# Reading the side chains of a minibinder against a Deinococcus NifU-domain protein

The target was the NIF system FeS cluster assembly NifU N-terminal domain-containing protein from Deinococcus, possibly just one domain of it.

Target sequence: MLPETLARELIAAHSRRPHHFGALDGAPSLPLDNPGCGDRVTVWVKLDGETLHLSFEGQGCAISQASASMMADALDGKTRAEAQALSAAFHAMISGETPPGSELGELQALAGVSRLHARRKCALLAWRALDALLLDTTPG

Starting binder: SRREARRAFDELRRIAREMERRYGARVEEPDGVLIVRYNRVPTLFLLEGDVLYVLVRGVLIEFRYPN

In silico complex, binder last:
Amino acid sequence: MLPETLARELIAAHSRRPHHFGALDGAPSLPLDNPGCGDRVTVWVKLDGETLHLSFEGQGCAISQASASMMADALDGKTRAEAQALSAAFHAMISGETPPGSELGELQALAGVSRLHARRKCALLAWRALDALLLDTTPG
Amino acid sequence: SRREARRAFDELRRIAREMERRYGARVEEPDGVLIVRYNRVPTLFLLEGDVLYVLVRGVLIEFRYPN
Repeated sequence: MLPETLARELIAAHSRRPHHFGALDGAPSLPLDNPGCGDRVTVWVKLDGETLHLSFEGQGCAISQASASMMADALDGKTRAEAQALSAAFHAMISGETPPGSELGELQALAGVSRLHARRKCALLAWRALDALLLDTTPG
Repeated sequence: SRREARRAFDELRRIAREMERRYGARVEEPDGVLIVRYNRVPTLFLLEGDVLYVLVRGVLIEFRYPN
């Protein structure tokens, strides 16, 4: 479990200077928003052989933007199966089903969101876009 | 001791500011957390009591300075 002060500042850092920000030309994308709030995210996923390249654009609260930035960092260069496994682990942490695990890396900074029920949708927004994009990229 | 931990943290701050001047690192210290960015990757340092926390690429390292 990260110290609360470190977790808060990591979220702020990713929100201020997001990683992998910008469109990927020619890649499939999915824009999503959260109804009733101003969070918006577009996620791009490009398959390069067996590995993914991710980017995003968006605006909204620090949690939604930091989550997208951390997601892109964690999953860029991973396989589809690895991305789906990490997404499942992240969903379980945010829902409060499991405590944060070391496999989540920097995403552990968002562990406290599980106790902020109104903010769970902020943390999950980019991951919902990712999940949908990964289903559209059928194996084989 | 807390004194040793503080000296270590102060030395890290001095080094971070030198990296900013010499190598173009970016240094911030919001709410007592020293954040050093070189390229896109932040490293975060926090002093709490006699423990120095370092967070880099999702790995938390603790340096303890017991009495």

Every structure and outcome here was predicted by computer, and none was measured in a laboratory.

## 1. L46V

The first mutant shortened binder L46, which sat on strand 3 against the target's helical T5 and L6. The change was computed to be unfavorable, so the starting design remained the parent, the best design so far. The mutant could not be placed reliably on the target. Valine is hydrophobic too, but it may have been too short to reach the helix.

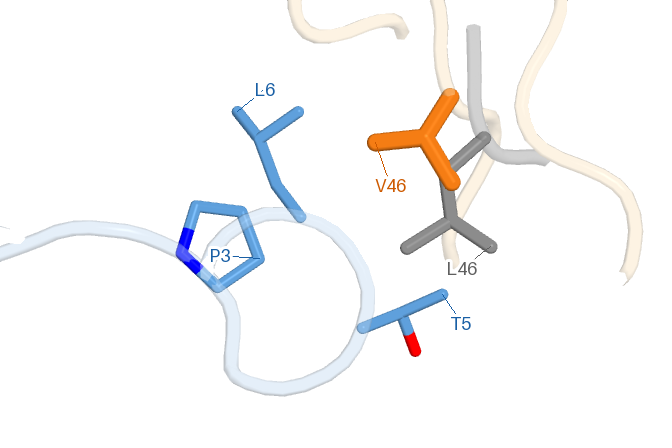
L46V beside target P3, T5 and L6, with the old side chain in gray, the new one in orange and target residues in blue. In every panel, a dashed line is a polar contact in that particular model; the text follows the consensus of the predictions, so the two can differ.

## 2. I35Y

On strand 2, binder I35 had no consistent contact with the target. Replacing it with tyrosine was computed to be roughly neutral, and the parent was kept. Y35 only grazed target A13. Two like-charge pairings disappeared, binder D31 with target E9 and binder R37 with target R17, without any net benefit.

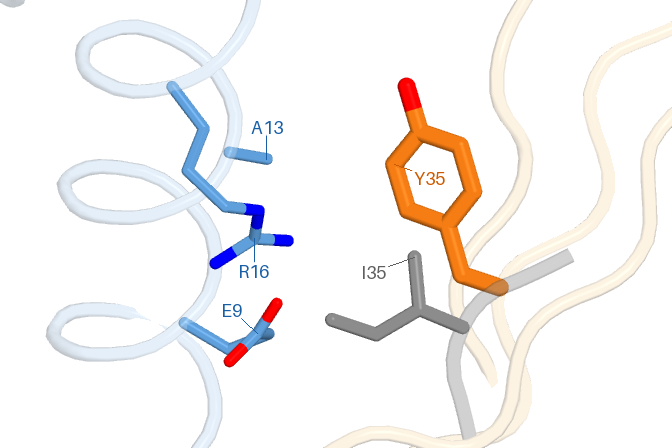
I35Y with target E9, A13 and R16.

## 3. E48L

Leucine replaced binder E48, a strand 3 residue that just brushed target T5. This mutant was expected to be a weaker binder and was dropped. It gave no dependable bound structure, and the glutamate's faint contact did not explain the loss.

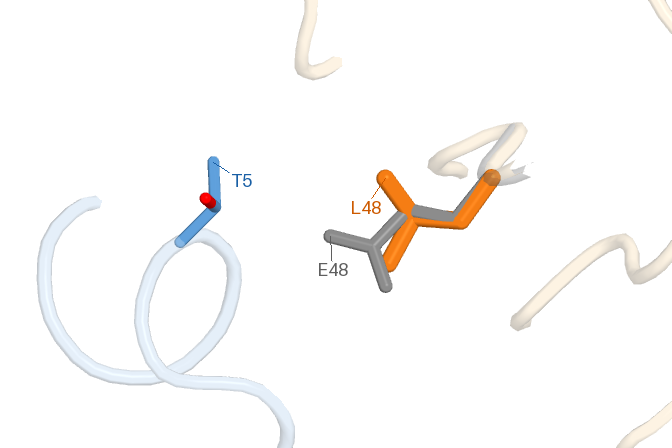
E48L laid onto the parent's pose, near target T5.

## 4. E48Y

The same glutamate, at the fringe of target T5, next became tyrosine. The computed effect was unfavorable, and the binding arrangement was again uncertain. An aliphatic and an aromatic replacement had both lost ground, suggesting that E48 contributed something in this parent that its contacts did not show.

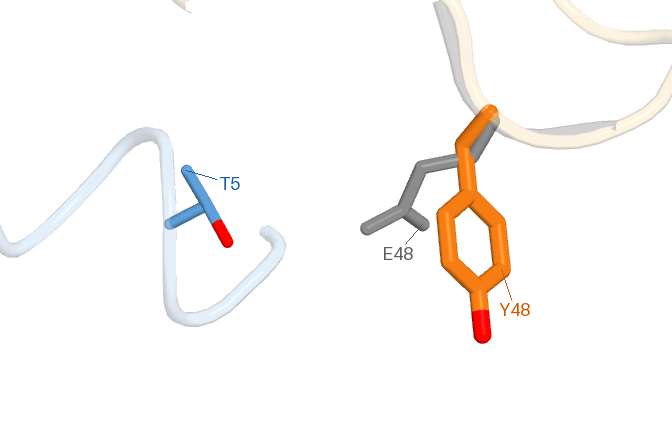
E48Y superimposed on the parent's pose, with target T5.

## 5. L60Q

Binder L60 on strand 5 rested against L2 and P3 at the target's N terminus. With glutamine there, the design was expected to be a weaker binder, and leucine stayed. No trustworthy pose emerged, but a polar amide was probably a poor partner for two nonpolar side chains.

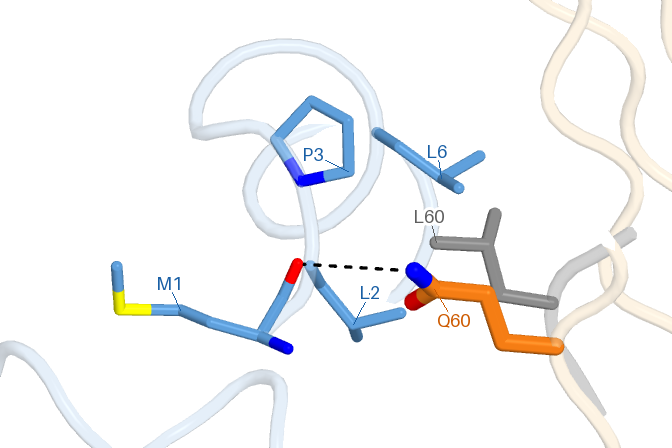
L60Q among target M1, L2, P3 and L6.

## 6. P42R

Arginine took the place of binder P42, which lay on strand 3 and hardly reached target H19. The change was computed to be strongly favorable, and this mutant became the parent.

R42 lay against target A13, H14 and H19, hydrogen bonding to both histidines and to the backbone of A13 and R17. Binder E28 also gained a salt bridge to target R17. The likely benefit was a side chain that could hydrogen bond where the target helix gave way to a loop. Removing proline, which fits poorly in strands, may also have helped.

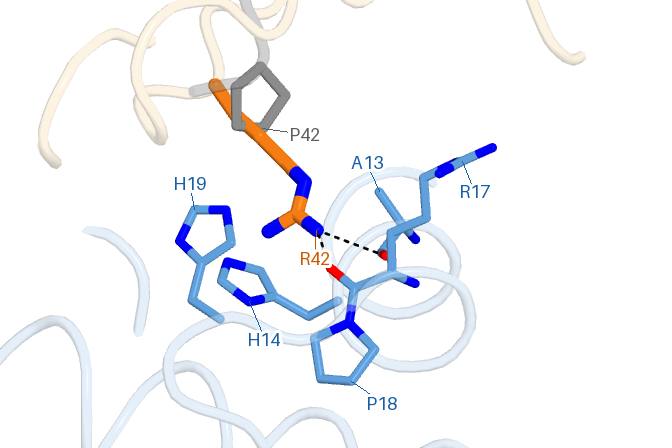
P42R with target A13, H14, R17, P18 and H19.

## 7. E28F+D31L

Two binder acids became hydrophobic together. E28 on strand 1 had formed salt bridges with target R16 and R17, while loop residue D31 had paired with target R8 and sat near the like-charged E9. The mutant was expected to be a much weaker binder and was discarded.

F28 scarcely met target R16, and L31 leaned on target E9. Losing the salt bridges probably cost more than the new packing returned, though the blame could not be divided between the changes.

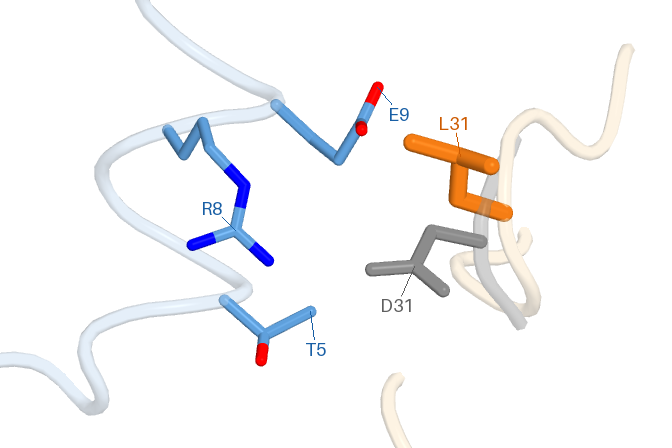
D31L with target T5, R8 and E9.

## 8. L44A

Binder L44, on strand 3, nestled against L6 and L10 of the target helix. Trimming it to alanine was computed to be highly unfavorable, so the parent stood. A44 barely reached either leucine, and a new contact between binder V33 and target L6 did not compensate. A methyl group probably left this hydrophobic patch poorly covered.

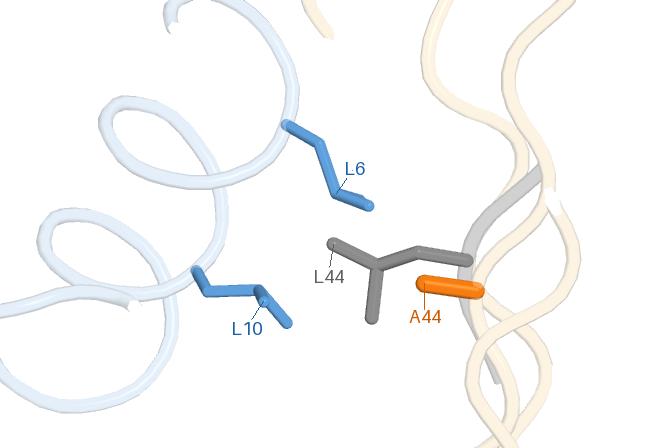
L44A opposite target L6 and L10.

## 9. I35E

In the current parent, binder I35 lightly touched target E9 and A13. Glutamate here was expected to give a weaker binder and was not retained.

E35 formed a salt bridge with target R16 but also approached the negative E9. Binder V33 lost its contact with target T5, and binder D31 no longer sat close to E9. Repulsion between the glutamates, along with the lost packing, may have outweighed the new bridge.

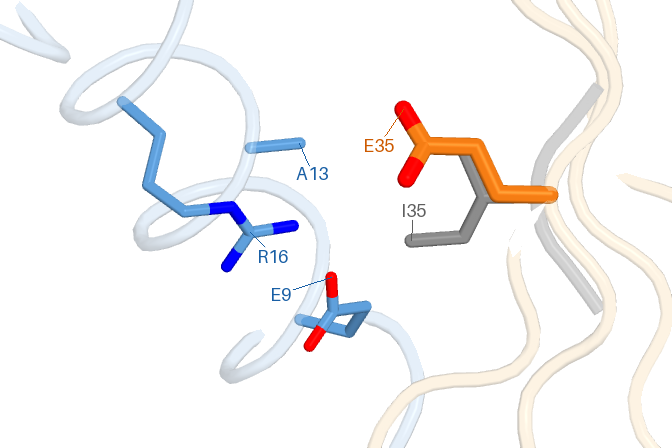
I35E alongside target E9, A13 and R16.

## 10. D31P

Proline replaced binder D31, the loop aspartate that bridged to target R8 while lying near target E9. The change was computed to be unfavorable, and aspartate was kept.

P31 made no lasting target contact. Binder V33 lost target T5, although binder L44 gained packing against target E9. Both mutants lacking D31 fared worse, suggesting that its salt bridge was worth the nearby repulsion. Proline may also have reshaped the loop.

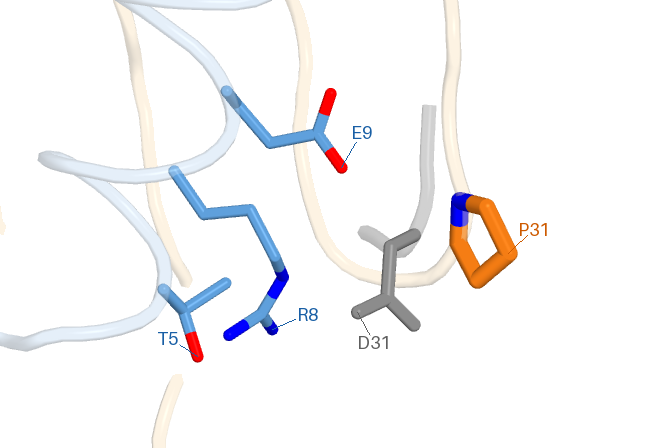
D31P near target T5, R8 and E9.

## 11. Y53L

On strand 4, binder Y53 lay against target P3. A much weaker binder was expected when leucine replaced it, and the parent was unchanged. The mutant had no reliable placement. Aromatic rings often stack well on proline, and leucine may have lacked the necessary flat surface and reach.

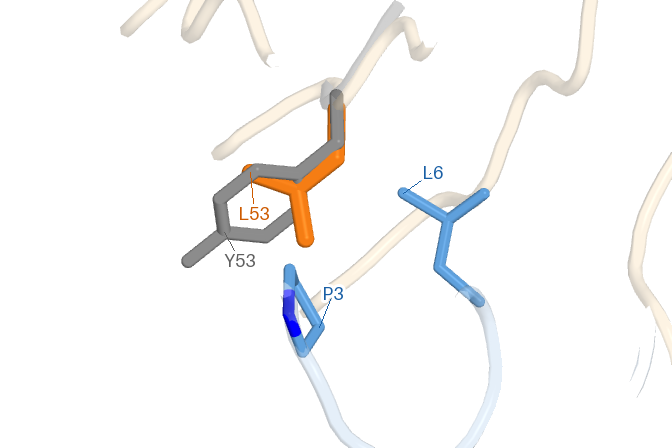
Y53L laid onto the parent's pose, with target P3 and P6's place in the helix held by L6.

## 12. R37E

This change reversed the charge of binder R37, on strand 2 close to the likewise positive target R17. The mutant was expected to be a much stronger binder and became the parent, now carrying R37E+P42R.

E37 hydrogen bonded to target H19, while binder L46 gave up a contact with target P3. Relief of the repulsion between arginines, together with the new hydrogen bond, plausibly explained the gain.

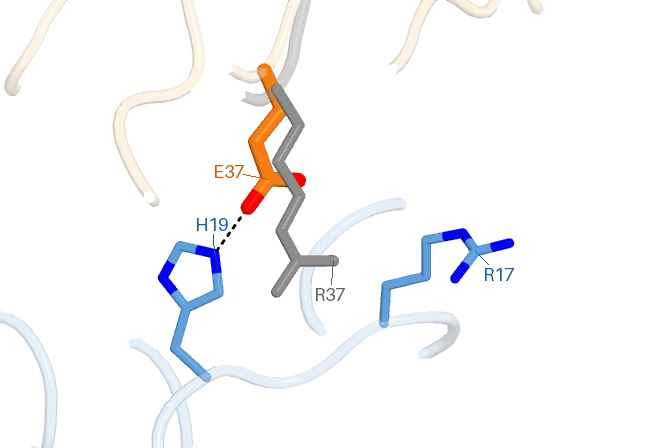
R37E with target R17 and H19.

## 13. V33F

Binder V33, in a loop, was tucked against target T5 and E9. Enlarging it to phenylalanine was computed to be very unfavorable, so valine remained. The complex could not be modelled with confidence. The ring may have been too large for the space beside the helix.

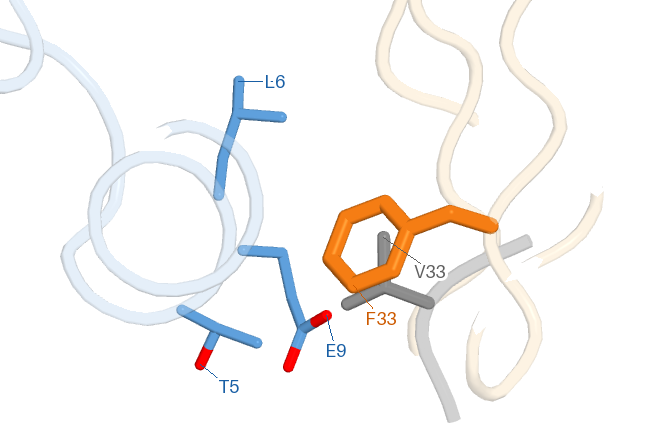
V33F beside target T5, L6 and E9.

## 14. G58H

Histidine replaced binder G58, a loop residue whose backbone hydrogen bonded to target Q108. The result was expected to be a far weaker binder and was set aside.

H58 rested on target A74 and G105 instead. Binder R42 lost its hydrogen bond to the target A13 backbone, and binder L60 lost target P3. Adding a side chain may have shifted the binder or strained a turn that needed glycine's flexibility.

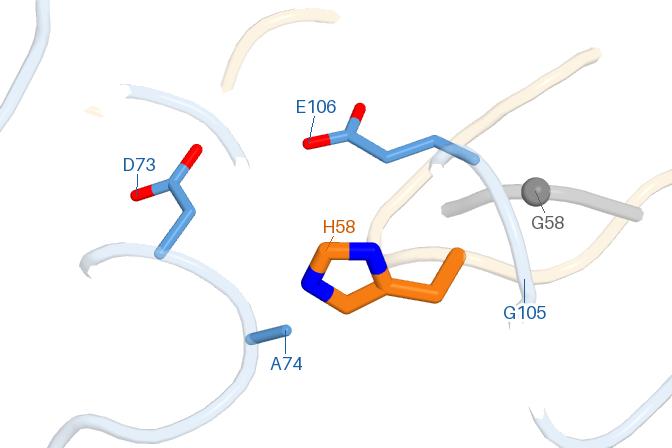
G58H with target D73, A74, G105 and E106.

## 15. R40A+L44E

This mutant altered binder R40, a loop residue that skimmed target H19 and H20, and binder L44, which covered target L6 and L10. Together the changes were computed to be strongly unfavorable, and neither was kept.

No credible pose was obtained. A charge facing two leucines was the likelier cause, consistent with L44A, but the effect of R40A was not isolated.

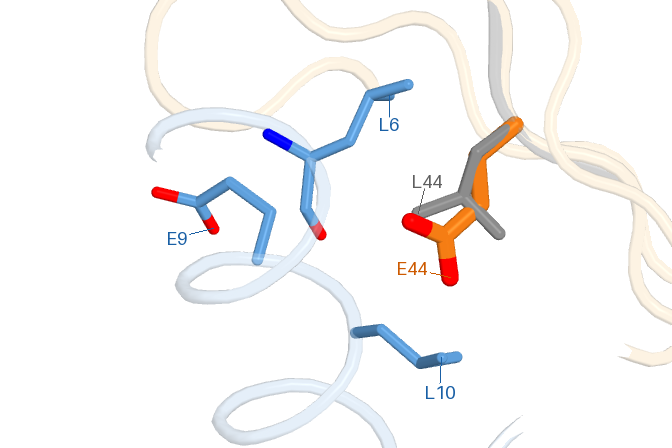
L44E superimposed on the parent's pose, with target L6, E9 and L10.

## 16. R42Y+E48W

Two strand 3 residues of the binder became aromatic. R42 had packed and hydrogen bonded around target A13, H14, R17 and H19, while E48 only brushed target T5. The computed effect was about neutral, so the parent was retained.

Y42 kept the packing and the backbone hydrogen bonds and added target L10, but lost the hydrogen bonds to the histidines. W48 made no steady contact. Binder R40, L44 and L55 gained packing against target H19, E9 and L6, respectively. Arginine thus seemed dispensable at position 42, although a gain from one change could have hidden a loss from the other.

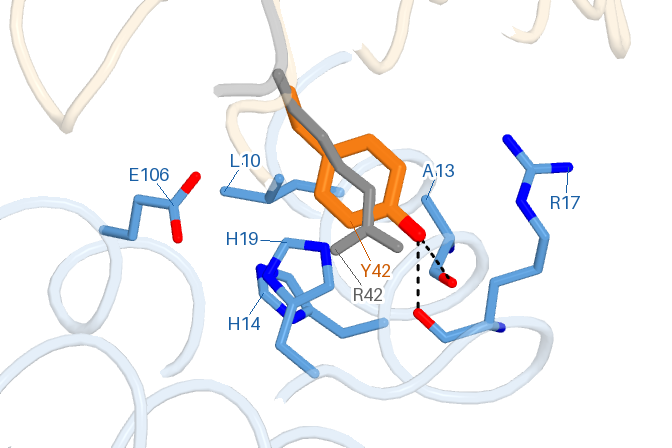
R42Y among target L10, A13, H14, R17, H19 and E106.

## 17. R26W+R42N

Tryptophan replaced binder R26, which pressed on target R17 from strand 1 despite their shared charge. Asparagine replaced binder R42, with its network around target A13, H14, R17 and H19. The pair was computed to be favorable and was carried forward.

W26 still lay against target R17, whereas N42 kept only a hydrogen bond to target H19. Binder L44 gained packing against target E9, and binder Y53 and L55 against target L6. An aromatic ring can contact arginine without repulsion, and the shorter asparagine may have let the sheet settle closer. Neither change was tested alone, so neither could be given the credit.

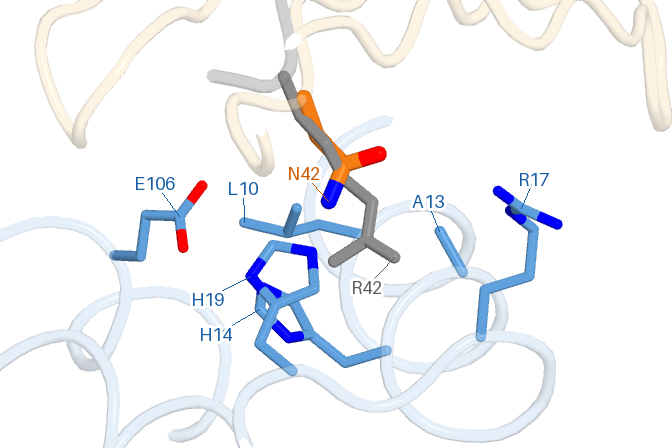
R42N among target L10, A13, H14, R17, H19 and E106.

## What the target wants from a binder

The best design carried R26W+R37E+P42N relative to the start. Its interface was predicted with confidence, and it was expected to be a much stronger binder than the starting design.

Final binder: SRREARRAFDELRRIAREMERRYGAWVEEPDGVLIVEYNRVNTLFLLEGDVLYVLVRGVLIEFRYPN

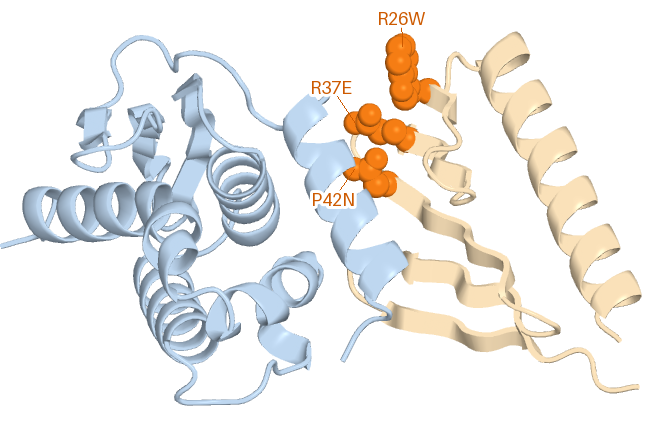
The whole final complex, with the target in pale blue, the binder in pale orange and side chains that differ from the start as orange spheres.

The predictions favored a hydrophobic sheet face over the target's N terminus and first helix. Binder L44 covered target L6 and L10, binder L46 met target T5 and L6, and binder Y53 and L60 lay against target P3. Leucine was preferred at 44, 46 and 60, and an aromatic ring at 53.

Around that core, they favored acids at binder 28, 31 and 37, paired in the final model with target R16, R8 and R17, respectively. Position 42 did better with side chains able to hydrogen bond near target H19 than with proline, and the best combination joined asparagine there with tryptophan at 26, against target R17.

The predictions argued against shortening the core leucines or making them polar, giving up the salt bridges, adding bulk at binder V33 or G58, and placing like charges at binder 35 or 37, near target E9 and R17. They also favored keeping binder E48, for reasons its contacts did not reveal.